Biochemist: The target is an HTH hxlR-type domain-containing protein from Candidatus Kaiserbacteria, possibly just one domain of it: MQEKMPAVCIDCPTSRVARVAGDFWLILIIRALLERTKRFSELHQELAGISTRTLSQKLDRAALEGLIERVEFAELPPRVEYSLTKKGKEFKKVVKAMESLAPLYEAECKNICIA

The starting minibinder is: QKAKEWLIVYFDDEDVIIESSNKKNKKNYPKSAKKWLKESEKLAKKYGKKYRKEKDKEKRKKIIKEFVKELEKEGSSVLLKFFNGLPEFYVWRN

Folding the sequences together gives this model.
Amino acid sequence: MQEKMPAVCIDCPTSRVARVAGDFWLILIIRALLERTKRFSELHQELAGISTRTLSQKLDRAALEGLIERVEFAELPPRVEYSLTKKGKEFKKVVKAMESLAPLYEAECKNICIA
Amino acid sequence: QKAKEWLIVYFDDEDVIIESSNKKNKKNYPKSAKKWLKESEKLAKKYGKKYRKEKDKEKRKKIIKEFVKELEKEGSSVLLKFFNGLPEFYVWRN
């Protein structure tokens, strides 16, 4: 099901991006892919606590939003990797802004932000 | 060498995830390839469910071996890998 824009924020530029940047798993997927292309299992391991169903759904949504692409390698055995598009890479600015605020909050990354 | 029709199947404690070759071009597959894909996905869902319900490691190994055998009967080559203790099946049509 496609996520819809909140009616109250039609003229709010922040809300247009918030459906991506405000989605807990989606922004973390983008952050993980800023490092390099990754396979499904690598993303699943790095995003501790995400279910495989949720990860699959978020990857599908990210692709629909034009933020990532699924790259197939038809070698033997076959391989699939996920990488950021040009649009997806623009979110590096958002990730860095979020990280600049991290000192205002207590660190709990051992259980959530596994690299 | 290149795989034309393939799946990557992931089992875990919650679900089965299937990544298949070129989802956008599936309608261009020959009828036999479409049948192979459908039967392989059906097997993956069946054995993924058995895997999720079973907690015993040795019984899980048996479920994995049975799944691989069934895929091979359907004309597949299978490479089994484990990532973080969870099985990943790289499956391609012979």

Structural biologist: All structures and outcomes here come from comparing computed models, not from measurement.

Biochemist: Does the binder's S20I variant hold the target more tightly?

Structural biologist: Seemingly not; its predicted grip stays similar. This second-strand position hydrogen-bonds to target R70 through its backbone, which isoleucine does just as serine does.

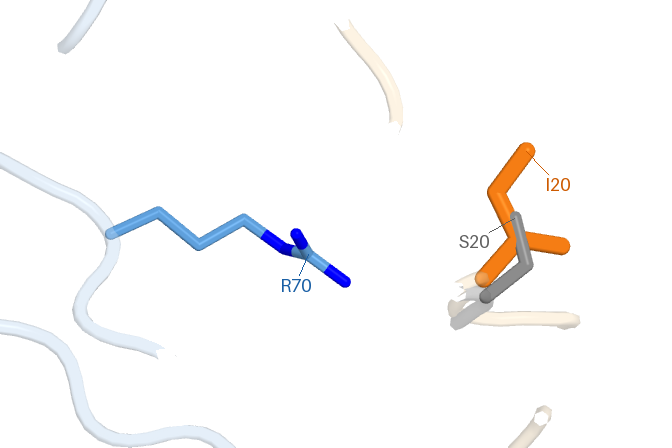
S20I near target R70, with the old side chain gray, the new one orange and the target blue. Throughout, dashed lines are the polar contacts of just the one model drawn; some don't hold up in repeat predictions, and the text doesn't count them.

Biochemist: Is I8Y a weaker or stronger partner?

Structural biologist: Neither, by prediction. In the first strand, isoleucine rests against target P78 and R79, whereas tyrosine hydrogen-bonds to target S41. The exchange looks even, so I8 stays.

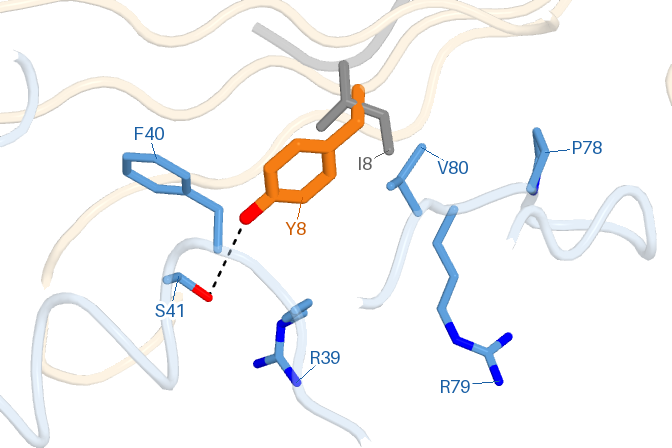
I8Y with target S41, P78, R79 and their neighbours.

Biochemist: What happens when the binder carries I17T?

Structural biologist: Predicted binding improves. On the second strand, isoleucine lies against target F40, T52 and S56. Threonine keeps touching T52 and adds hydrogen bonds to it, including its backbone, and to the backbone of target R53. A small hydroxyl side chain probably suits these polar groups better than pure hydrocarbon. This becomes the parent sequence.

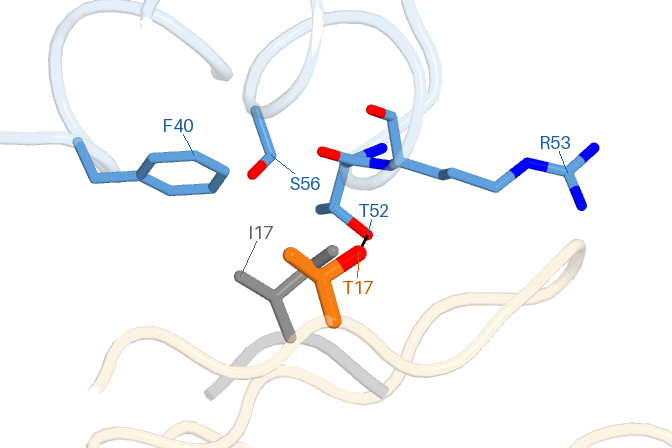
I17T with target F40, T52, R53 and S56.

Biochemist: Is N22H worth making?

Structural biologist: Not for binding; no change is expected. This loop position loses its backbone hydrogen bond to target E72, while binder E19 gains contact with target V80, perhaps compensating.

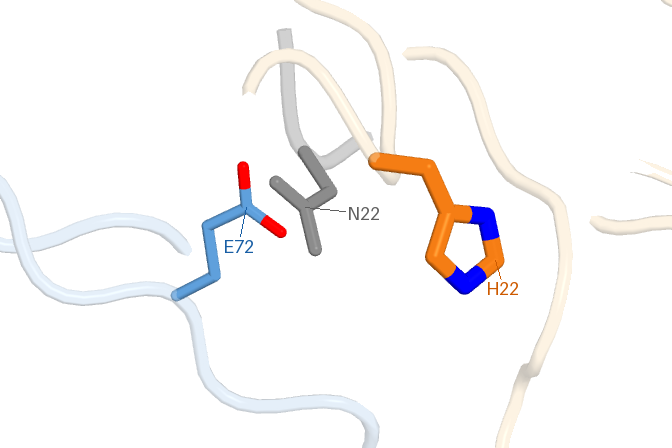
N22H beside target E72.

Biochemist: Does Y10V tighten the hold?

Structural biologist: Seemingly not; the modelled grip loosens. The first-strand tyrosine lies against target F40 and T52, but valine only grazes T52, and binder T17 loses its bond to the backbone of target R53. Valine is probably too short to cover this patch.

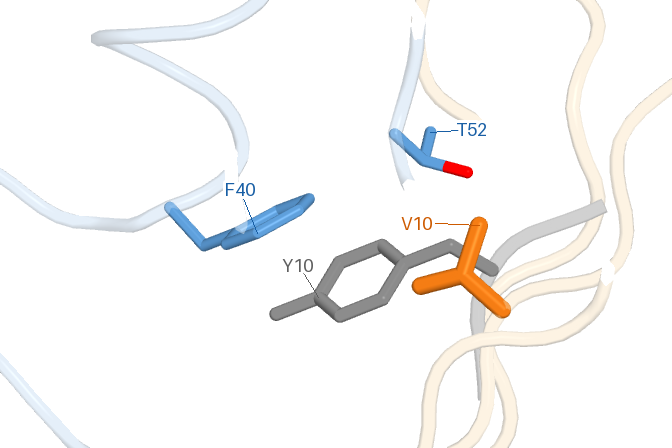
Y10V with target F40 and T52.

Biochemist: Does E14D make a weaker or stronger partner?

Structural biologist: Apparently neither, in the models. Both acids only brush target S51 from a binder loop, so shortening the side chain changes little.

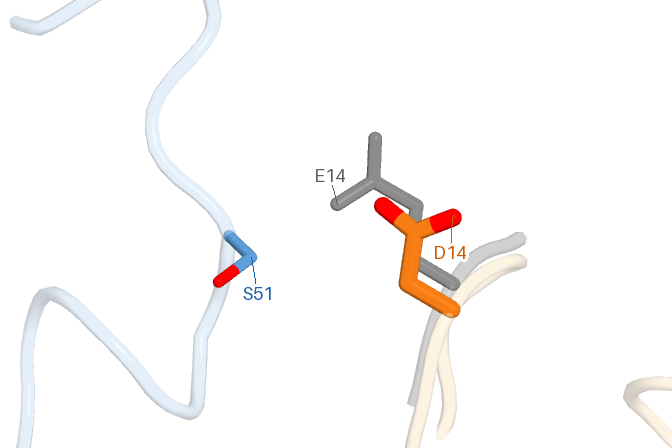
E14D near target S51.

Biochemist: What happens to binding with K81E?

Structural biologist: It is predicted to stay level. The third-strand lysine sits near the similarly positive target R39. Glutamate removes that pairing but finds no lasting contact of its own.

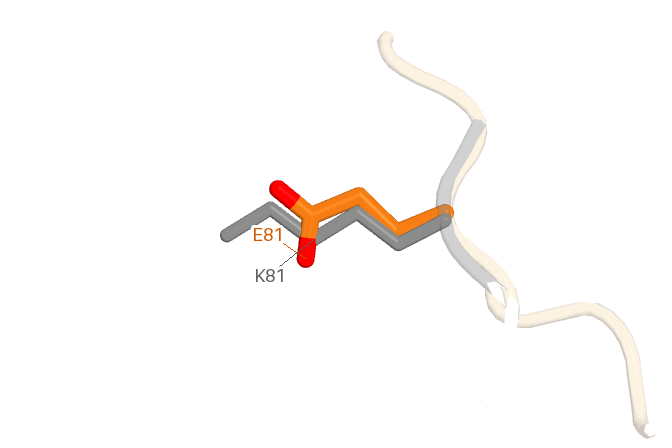
K81E, with no target residue close enough to be drawn.

Biochemist: Would Q1L be worthwhile?

Structural biologist: Not for binding, where no change is expected. The terminal glutamine rests on target L76, which leucine hardly reaches. Binder A3 also loses its backbone hydrogen bond to target A74, so these contacts seem dispensable.

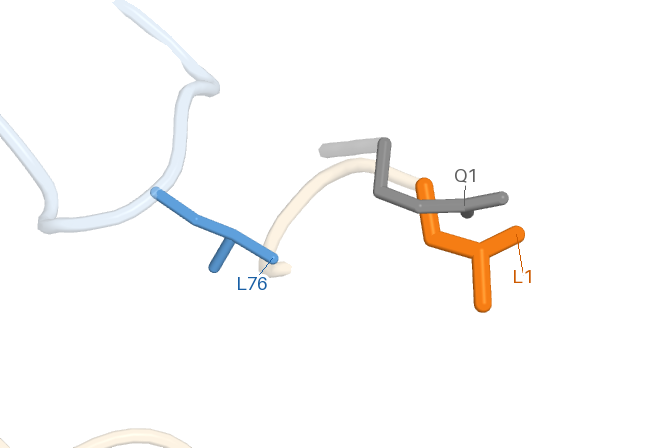
Q1L near target L76.

Biochemist: Does the Y10M variant grip more tightly?

Structural biologist: No, a looser hold is predicted. Methionine touches target S41 instead of F40 and T52, and binder D15 loses its salt bridge to target R53. Since length and flexibility don't restore the patch that valine also gives up, the aromatic ring probably matters.

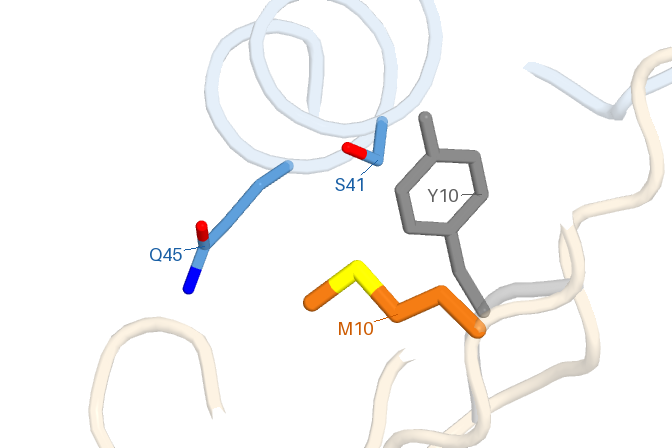
Y10M with target S41 and Q45, the old binder overlaid on the new pose.

Biochemist: Is F83N a weaker or stronger partner?

Structural biologist: Much stronger, the models suggest. The third-strand phenylalanine presses against target S41, E42 and Q45, all polar. Asparagine instead hydrogen-bonds to the backbone of S41, so a compact amide plausibly fits this helical surface better than a greasy ring. Binder I8 also gains contact with target P78. The parent sequence now carries I17T+F83N.

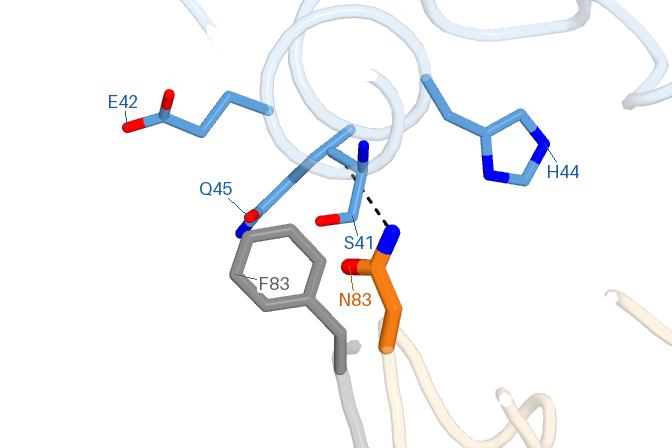
F83N with target S41, E42, H44 and Q45.

Biochemist: What does K4R do to binding?

Structural biologist: Predicted binding stays level. The loop lysine leans on target L76, while arginine makes no persistent contact, again suggesting that the binder's N-terminus contributes little.

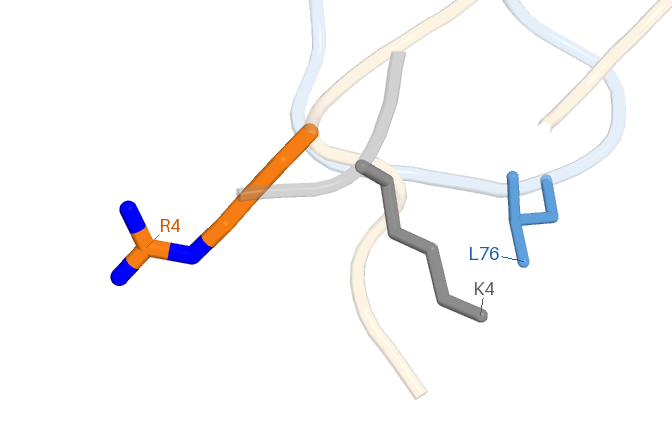
K4R near target L76.

Biochemist: Is L86K worth a round?

Structural biologist: Probably not; binding is predicted to fall sharply. This fourth-strand leucine only skims target H44, and lysine makes no stable contact, so the local contacts don't explain the drop. Elsewhere, binder E19 loses a salt bridge to target R70, and binder I8 leaves target P78. The new charge may disturb how the binder sits.

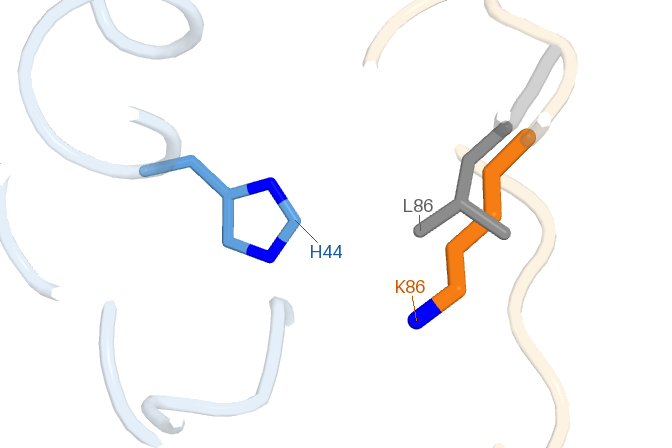
L86K near target H44.

Biochemist: With N83 in the parent sequence, does Y10V hold on more tightly?

Structural biologist: No, the computed grip is far looser. Valine again abandons target F40 and scarcely meets T52, while binder T17 loses its packing with target T52 and its bond to R53. New contacts from binder N83 and N84 around target S41 don't make up for it. Tyrosine seems to support its neighbours as well as making its own contacts.

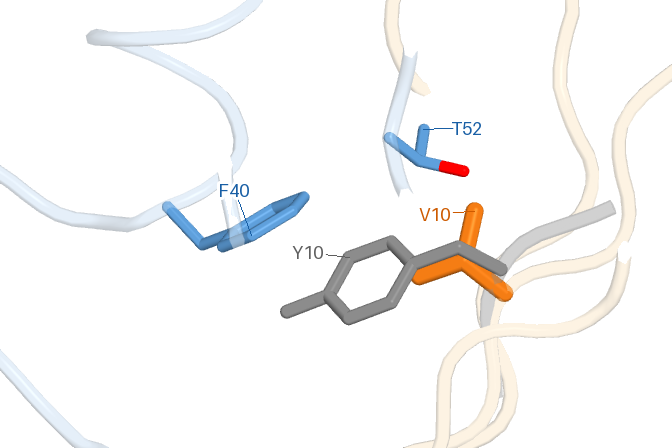
Y10V in the N83 background, with target F40 and T52.

Biochemist: Does E19D give a weaker or stronger partner?

Structural biologist: Stronger, by prediction. The second-strand glutamate touches target F40, hydrogen-bonds to Y82 and forms a salt bridge with R70. Aspartate retains only the salt bridge, so the contacts alone don't explain the gain. Perhaps the shorter acid pairs with the arginine at less cost in flexibility. D19 joins the parent sequence.

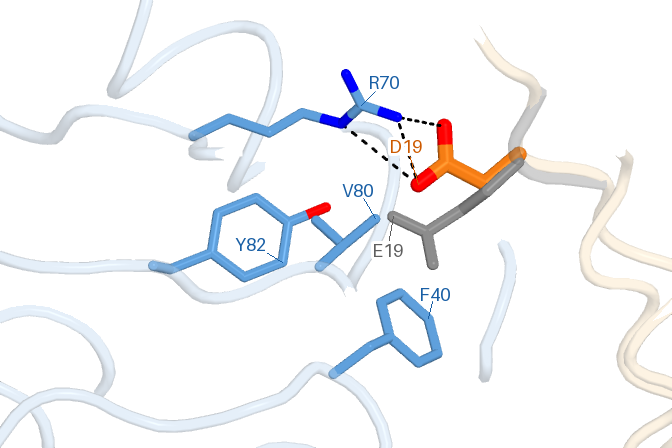
E19D with target F40, R70, V80 and Y82.

Biochemist: What happens when the binder carries K2L?

Structural biologist: Binding is expected to stay level. The loop lysine only grazes target L76, and leucine finds nothing lasting to touch.

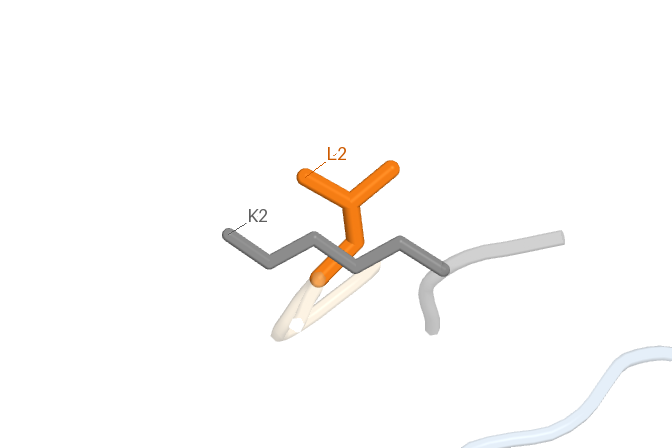
K2L, with no target residue near enough to be shown.

Biochemist: Is A3L worth having?

Structural biologist: Not for binding; no change is predicted. The loop alanine brushes target E75 and L76, whereas leucine settles against target A74. That peripheral contact seems to add little, so A3 stays.

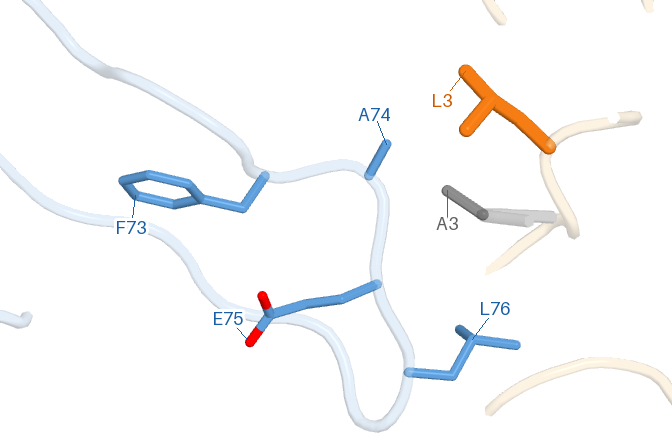
A3L with target F73, A74, E75 and L76.

Biochemist: Which design comes out best?

Structural biologist: The one carrying I17T+E19D+F83N, with a confidently modelled interface and far better predicted binding than the start: QKAKEWLIVYFDDEDVTIDSSNKKNKKNYPKSAKKWLKESEKLAKKYGKKYRKEKDKEKRKKIIKEFVKELEKEGSSVLLKFNNGLPEFYVWRN

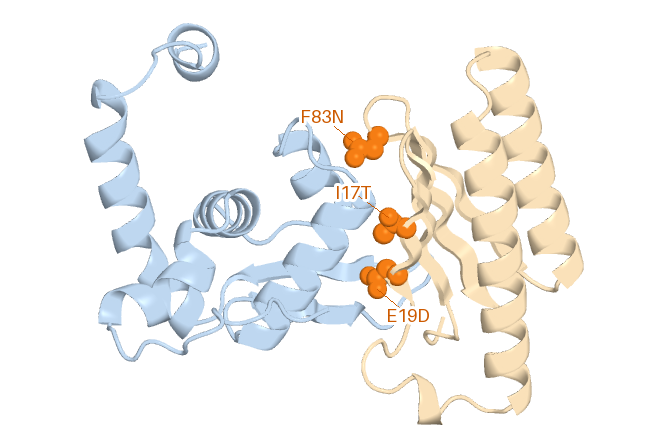
The whole final complex, with the target pale blue, the binder pale orange and the changed side chains as orange spheres.

Biochemist: What does this target want from a binder?

Structural biologist: The predictions favor an aromatic side chain at binder position 10, covering target F40 and T52, with small polar residues elsewhere: threonine at 17 for target T52 and R53, aspartate at 19 for target R70, and asparagine at 83 for the backbone of target S41.

Binder W6, I8, L79, Y90 and W92 supply hydrophobic contact along the target's L76–P78 loop, while binder D12 hydrogen-bonds to target T52 and binder D15 pairs with target R53. Of these, only I8 is varied, so the others' importance rests on the modelled structure alone.

The predictions argue against valine or methionine at binder position 10, lysine at 86, and a return to the bulkier hydrophobic residues at 17 and 83. The substitutions at the N-terminus and at 8, 14, 20, 22 and 81 offer no expected gain.